Q: The target is a bacterial promiscuous acyl-CoA thioesterase: MTKEQVNKKAMSESKSIKTSQVYPQDTNHLHTMFGGILMANVDEIAAITAVKHAGNSVVTASTDSVDFLLPIKNGDILSYEAMVSYTGSSSMEICVQIIIEDVFEGERKLAALSFLTFVALDENGKPVRVPQVYPEDKVEKWFHETAPQRVARRKERRDESKNTIEYLSKIQHIEN

The starting binder is a nanobody: EVQLVESGGGLVQAGGSLRLSCVASGITLELYFLAWYRQPPGNERDWVATIFGGFTNYADSVKGRFTVSRDNAKNTLYLQMNSLEPEDTATYYCWDHDSDIWGQGTLVTVSS

A model of the two together, with the target as the first chain:
């Protein structure tokens, strides 16, 4: 038996789902959900999914993207559906789909899509290895197989941020 | 492409000090979770220290003797090693969590 055979998990084993209803206090004057509240819920379920996969404590390494596709309104029923889409040695990419469930029309609409990166740590802050993931259905395969492209894009964005940080340090005298 | 290049290794007597450098290209150190590891001769790679944001963590065997720091202008991670002991003899590597990339390593030999 190789380590890879022992250290693998199906993407389905750590999937997490949270459902909730949008209340007026979660919305702005236009009756649409605050992006900050959405992102807090996304981070929470992504962290739970990462913990389930790693079997260890995790920290958020980055919120890589959040795409807002449809307005989320007061009274909407949301399903947050999270899975580990890709793993490095100690890192995990989490995909979160935010779905509006229309129970009266029987429809599910993708309202937002997010990717986050977590790192697994032991109690001393040492990075620990995580099991590799493998896909079992077409949706899982899509997210898993497209992950290397997303990793490459994350690196590019981080390099561009460095240029901006250096510029701001020079022009605005902001220390980092 | 991400590259990590370690340097600063060498021969030093017990009780001495040495500073290792890891120069990064293709990443911004402030935004990355970085670690130092070491591999003693004939042994597996051991974790030494981690840095992310303002947080640092150290293995018990080096706590109080080693300090990790960074110079953002030079995109360089440092490991300051004080009160070196023969057990610290190893090849030292820096590691980036996002790319899962290792450097080539730099050898530190601590003589009695």
């Amino acid at each position: 038996m190789t380590k890879e055979q022992v250290n693998k998990k199906a993407m389905s084993e750590s999937k997490s789902i949270k459902t909730s209803q949008v209340y007026p206090q979660d919305t702005n004057h236009l009756h649409t959900m605050f992006g900050g509240i959405l992102m807090a819920n996304v981070d929470e379920i992504a962290a739970i999914t990462a913990v389930k996969h790693a079997g260890n404590s995790v920290v958020t390494a980055s919120t890589d993207s959040v795409d807002f596709l449809l307005p989320i309104k007061n009274g909407d029923i949301l399903s947050y559906e999270a899975m580990v889409s890709y793993t490095g040695s100690s890192s995990m990419e989490i995909c979160v789909q935010i779905i509006i469930e229309d129970v009266f029309e029987g429809e599910r609409k993708l309202a937002a899509l997010s990717f986050l990166t977590f790192v697994a740590l032991d109690e001393n802050g040492k990075p620990v290895r995580v099991p590799q993931v493998y896909p079992e259905d077409k949706v899982e395969k899509w997210f898993h197989e497209t992950a290397p492209q997303r990793v490459a894009r994350r690196k590019e964005r981080r390099d561009e941020s460095k240029n901006t940080i250096e510029y701001l340090s020079k022009i605005q005298h902001i220390e980092n | 492409e991400v590259q990590l290049v370690e340097s600063g290794g060498g021969l030093v007597q017990a009780g001495g000090s040495l500073r290792l450098s890891c120069v990064a290209s293709g990443i911004t150190l402030e935004l990355y979770f970085l670690a130092w590891y070491r591999q003693p001769p004939g042994n597996e790679r051991d974790w030494v220290a981690t840095i992310f944001g303002g947080f640092t963590n150290y293995a018990d065997s080096v706590k109080g003797r080693f300090t990790v720091s960074r110079d953002n202008a030079k995109n360089t991670l440092y490991l300051q090693m004080n009160s070196l002991e023969p057990e610290d003899t190893a090849t030292y590597y820096c590691w980036d969590h996002d790319s899962d990339i290792w450097g080539q390593g730099t050898l530190v030999t601590v003589s009695s």

Where is the site?

A: It spans a target helix bearing Lys155, Arg158 and Ile165, strands bearing Val59, Ser91 and Val119, and loops around Ser89 and Gly125. Numbering is sequential along each chain, not an antibody scheme. All structures and binding outcomes here are computed predictions, not measurements. The starting nanobody, the initial working design, cannot be placed reliably on the target.

Q: What happens with arginine in place of the nanobody's Glu30, Leu31 and Asn57, and glutamate in place of Tyr32?

A: Predicted affinity falls. These replacements make the CDR1 and CDR2 binding loops more positive overall, but neither design docks convincingly, so contacts offer no explanation.

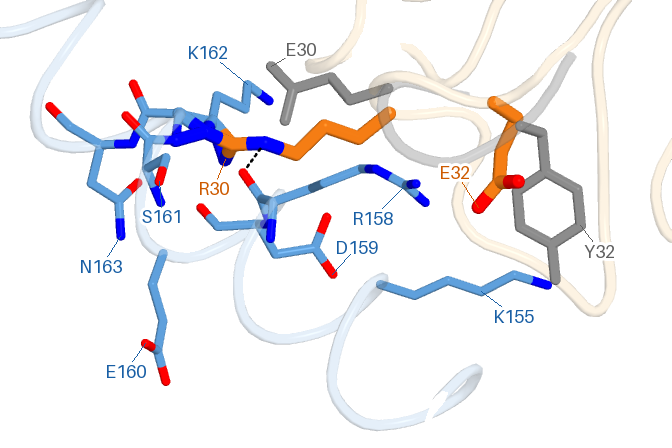
Arginine at 30 and glutamate at 32 near target Lys155, Arg158 and Lys162, with the old binder overlaid on the new pose (old side chains gray, new orange, target blue). These views use one predicted model apiece and draw its polar contacts as dashes; the text goes by what most predictions agree on, which may be fewer bonds.

Q: And tyrosine in place of Phe33 and Asp100, valine in place of Thr50, and aspartate in place of Ser99?

A: This mutant is predicted to bind more weakly. All three loops change, and its position remains too uncertain to blame any one replacement.

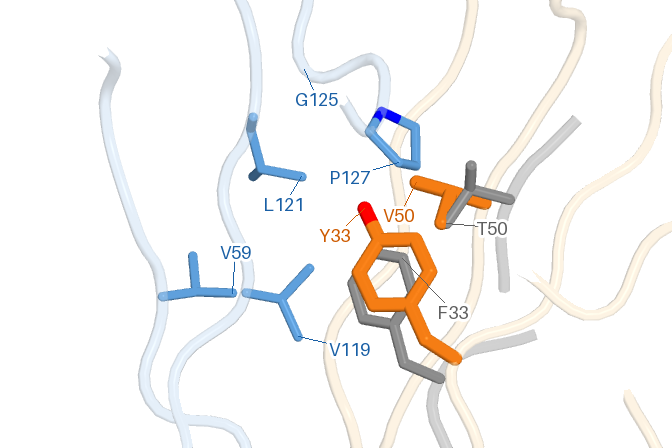
Tyrosine at 33 and valine at 50, with target Val59, Val119 and Gly125.

Q: What about arginine in place of Tyr32, leucine in place of Phe33, alanine in place of Ser99 and glutamate in place of Asp100?

A: It is expected to be a weaker binder. CDR1 loses two aromatic rings, but without a dependable pose their role is unknown.

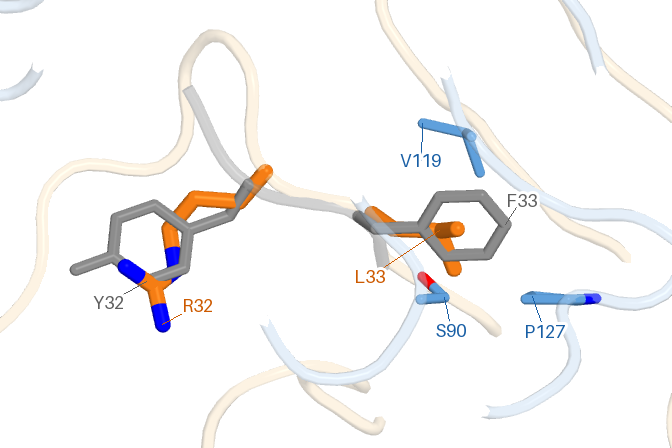
Arginine at 32 and leucine at 33, with target Ser90, Val119 and Pro127, the old binder overlaid on the new pose.

Q: Suppose leucine goes in place of Ile27, alanine in place of Glu30, methionine in place of Tyr32 and arginine in place of Ser99?

A: These CDR1 and CDR3 replacements are predicted to diminish binding, again with no trustworthy contacts to say why. The working design is still the original.

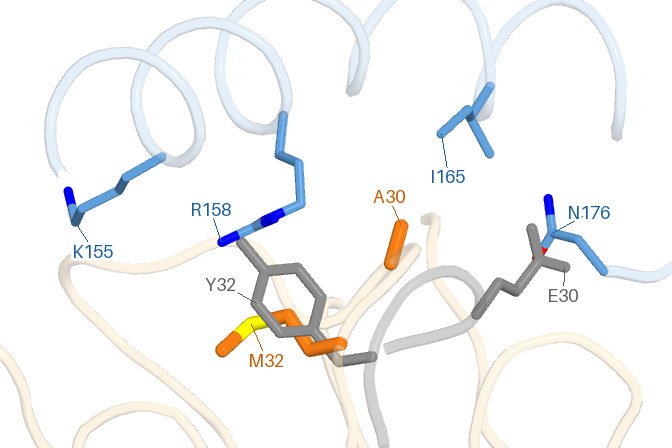
Alanine at 30 and methionine at 32, with target Lys155, Arg158 and Ile165.

Q: What does methionine in place of Glu30, in CDR1, do?

A: Predicted affinity rises, and this becomes the working design. A credible pose emerges, with Met30 resting against the target's Arg158. A flexible, nonpolar side chain may suit the hydrocarbon stem of that arginine.

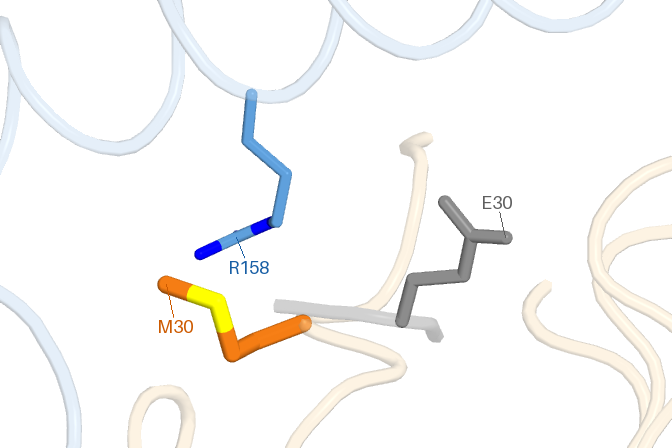
Methionine at 30 with target Arg158, the old binder overlaid on the new pose.

Q: How about proline in place of Leu29, tyrosine in place of Phe52, arginine in place of Asp98 and methionine in place of Asp100?

A: The modelled interface deteriorates sharply, leaving no reliable pose. In the working design, Leu29 grazes the target's Arg158, Phe52 lies against its Val59 and Leu121, Asp98 forms a salt bridge with Arg158, and Asp100 hydrogen-bonds to the target's Ser89 backbone. Putting a positive charge opposite Arg158 is one suspect among several.

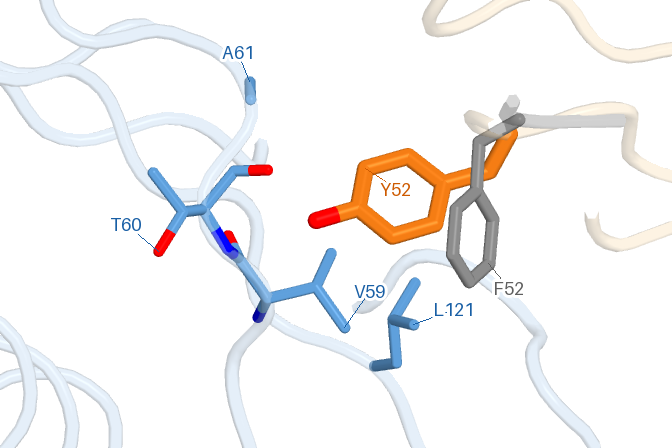
Tyrosine at 52, overlaid on the earlier pose, with target Val59, Ala61 and Leu121.

Q: And asparagine in place of Asp98, in CDR3?

A: The mutant is predicted to bind far more weakly, and its placement becomes uncertain. Asparagine keeps roughly aspartate's shape but lacks its charge, suggesting that the salt bridge to the target's Arg158 anchors the loop.

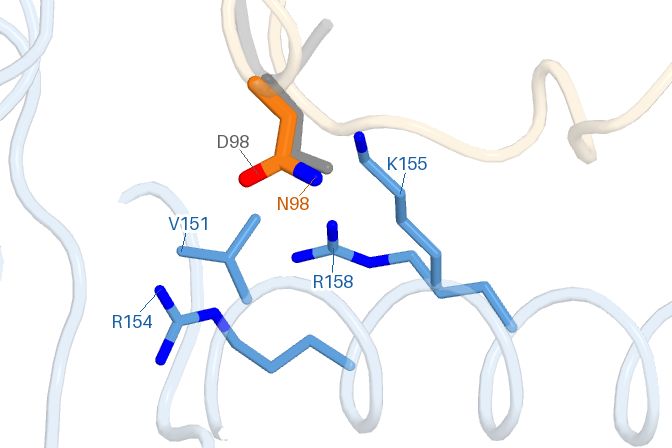
Asparagine at 98, with target Arg154, Lys155 and Arg158.

Q: What follows from arginine in place of Thr50, in CDR2?

A: Predicted affinity falls steeply, and the mutant no longer docks convincingly. Thr50 hydrogen-bonds to the backbone of the target's Gly125. A long, charged side chain probably cannot fit where that small one meets the loop.

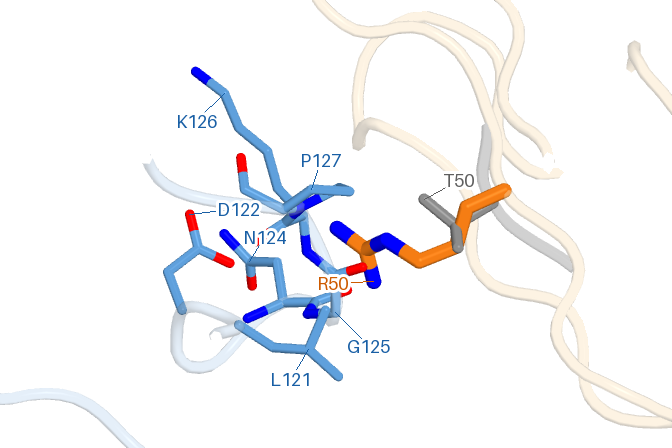
Arginine at 50, overlaid on the earlier pose, with target Asn124, Gly125 and Lys126.

Q: What of tyrosine in place of Ile27 and Asp98, serine in place of Phe52, and methionine in place of Asp100?

A: It is expected to be a much weaker binder, with no settled pose. Ile27 only brushes the target's Asp159, but the other replacements remove the nanobody's Phe52 ring and both CDR3 acids. Losing the charge at 98 could suffice, though the effects cannot be separated. The working design keeps only the Met30 replacement.

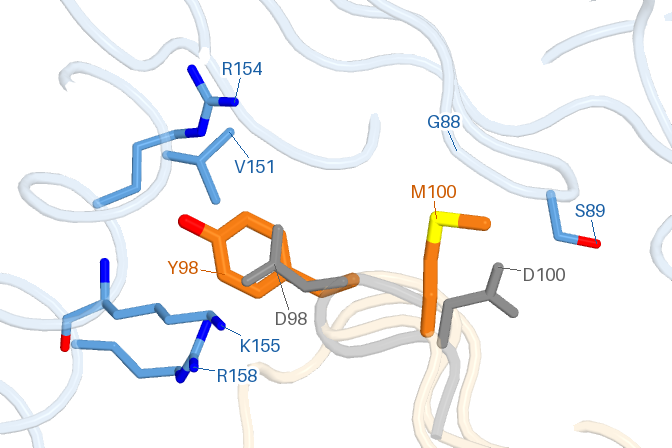
Tyrosine at 98 and methionine at 100, overlaid on the earlier pose, with target Ser89, Lys155 and Arg158.

Q: And isoleucine in place of Tyr32, in CDR1?

A: Predicted affinity is about the same, so Tyr32 stays. Tyrosine touches the target's Ala61, whereas isoleucine leans on its Arg158. The nanobody's Met30 gains contact with target Lys162, while its Phe33 and Asn72 lose target Pro127 and Asn176, respectively. These shifts may cancel out.

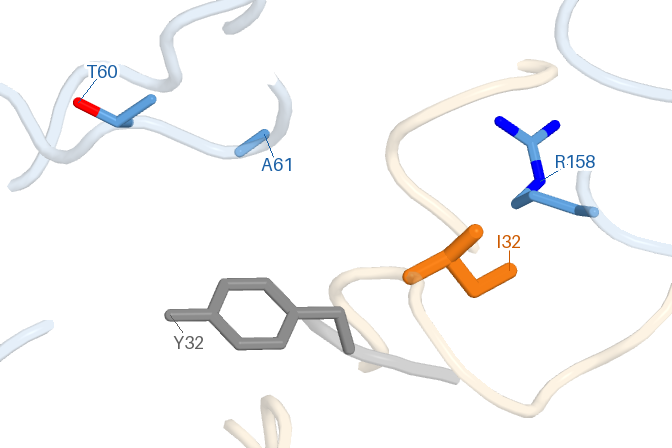
Isoleucine at 32, with target Thr60, Ala61 and Arg158.

Q: What does phenylalanine in place of Leu31, also in CDR1, bring?

A: The modelled interface improves, and Phe31 joins the working design. Leucine makes no lasting contact, while the ring lies along the target helix against Arg158, Ser161 and Ile165. Its broader nonpolar face likely covers surface that leucine misses, outweighing lost packing between the nanobody's Asn72 and target Asn176.

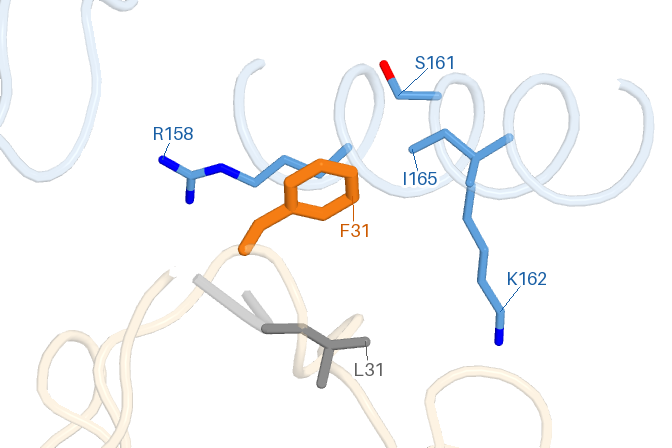
Phenylalanine at 31, with target Arg158, Ser161, Lys162 and Ile165.

Q: How about leucine in place of Phe33, valine in place of His97, glutamate in place of Asp98 and aspartate in place of Ser99?

A: Together they are predicted to boost binding greatly, and all enter the working design. With Phe31 present, Asp98 only skims the target. The longer Glu98 forms a salt bridge to the target's Arg158, packs against its Thr117 and makes a backbone hydrogen bond to its Ser91. Asp99 pairs with target Lys155, where serine had no steady partner.

Leu33 keeps target Val119 and Leu121 but gives up Val59, and Val97 meets target Pro127 where histidine met Val119. The nanobody's Val2 and Ile27 gain packing on target Lys155, while its Trp47, Asn72 and Trp95 each lose a contact. Matching acids to the basic helix plausibly helps, but no replacement can be credited alone.

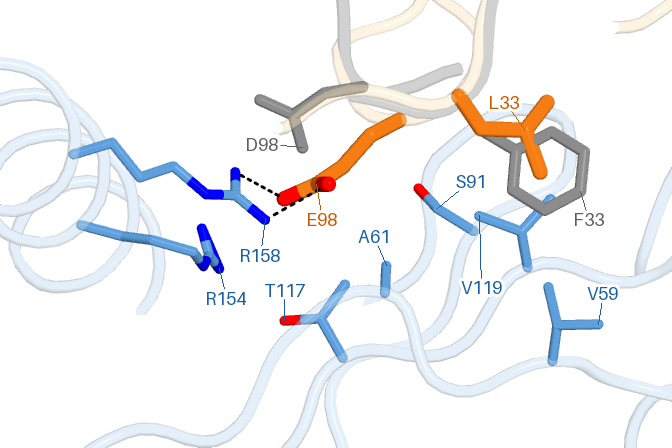
Leucine at 33 and glutamate at 98, with target Ser91, Thr117, Val119 and Arg158.

Q: And alanine in place of Gly54, in CDR2?

A: Predicted binding hardly changes, so Gly54 stays. Neither residue engages the target steadily, so the added methyl probably has nothing to meet.

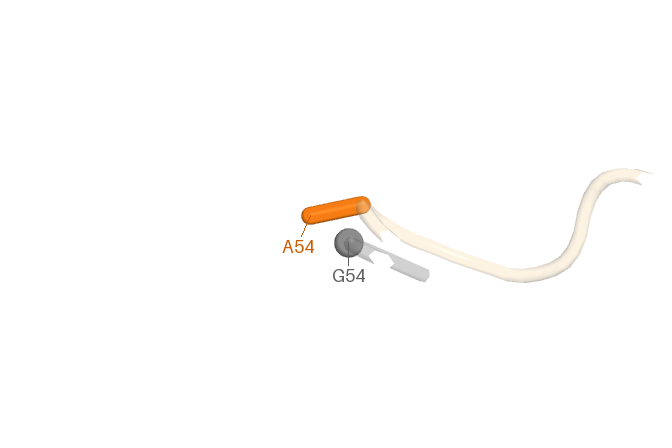
Alanine at 54, with no target residue close enough to draw.

Q: What about threonine in place of Tyr32, tyrosine in place of Val97 and Glu98, and leucine in place of Asp100?

A: The modelled interface deteriorates badly, and the mutant is set aside. Thr32 loses tyrosine's packing and hydrogen bond with the target's Arg158, and Leu100 loses contact with its Ser89. Tyr97 spreads over the target's strands and Tyr98 touches its Val151. Both hydrogen-bond to Arg158, but the salt bridge is gone. Extra aromatic contact apparently cannot repay these combined losses.

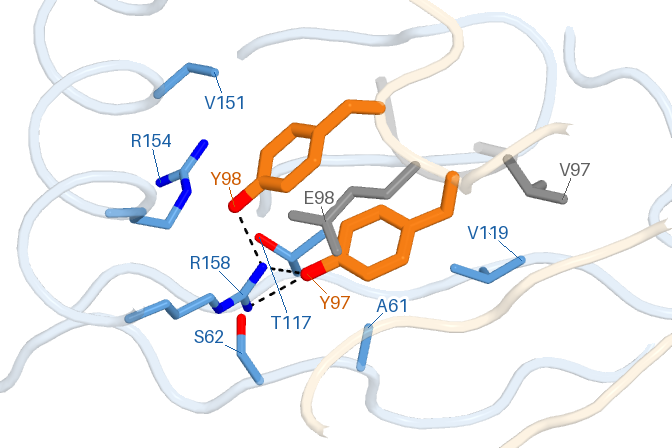
Tyrosines at 97 and 98, with target Thr117, Val119, Val151 and Arg158.

Q: And asparagine in place of Gly26, in CDR1?

A: Predicted affinity is essentially unchanged, and Gly26 stays. Either residue merely grazes the target's Lys155, suggesting a peripheral position.

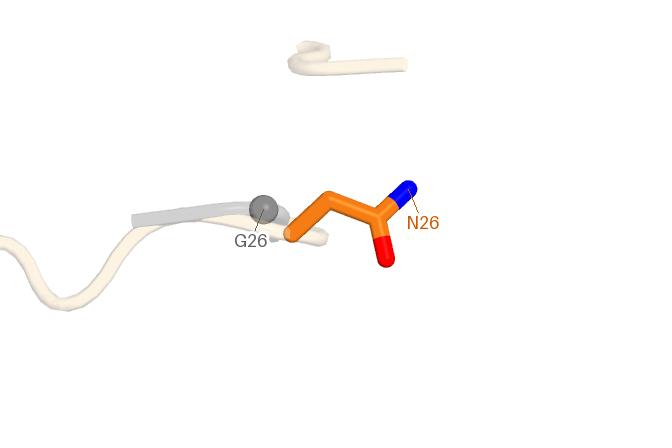
Asparagine at 26, with no target residue close enough to draw.

Q: Which design is best overall?

A: The one carrying Met30, Phe31, Leu33, Val97, Glu98 and Asp99. It has a confidently modelled interface and is predicted to bind far more tightly than the start: EVQLVESGGGLVQAGGSLRLSCVASGITLMFYLLAWYRQPPGNERDWVATIFGGFTNYADSVKGRFTVSRDNAKNTLYLQMNSLEPEDTATYYCWDVEDDIWGQGTLVTVSS

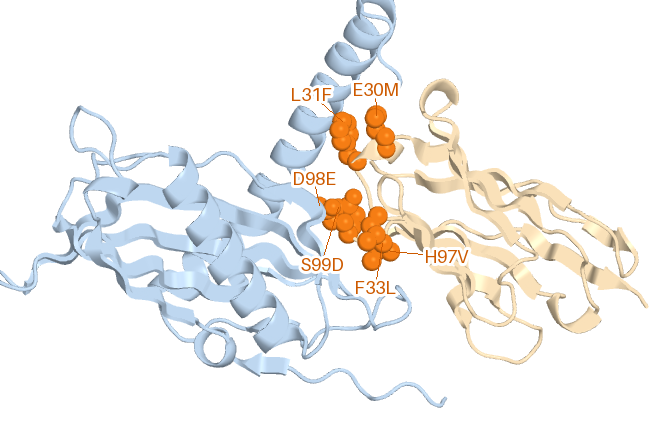
The final complex, target pale blue and nanobody pale orange, with side chains that differ from the start as orange spheres.

Q: What does this target want from a binder?

A: The predictions favor acids at nanobody positions 98 and 99, facing the target's Arg158 and Lys155. They favor nonpolar bulk along the same helix: methionine at 30, now against target Ile165, and an aromatic ring at 31. The nanobody's Leu33, Phe52 and Val97 cover the hydrophobic target residues Val59, Val119, Leu121 and Pro127, while its small, polar Thr50 bonds to the target's Gly125 backbone. Positions 26 and 54 tolerate the modest changes tried, and 32 accepts isoleucine. The predictions argue against removing the negative charge at 98 or putting a bulky, charged residue such as arginine at 50.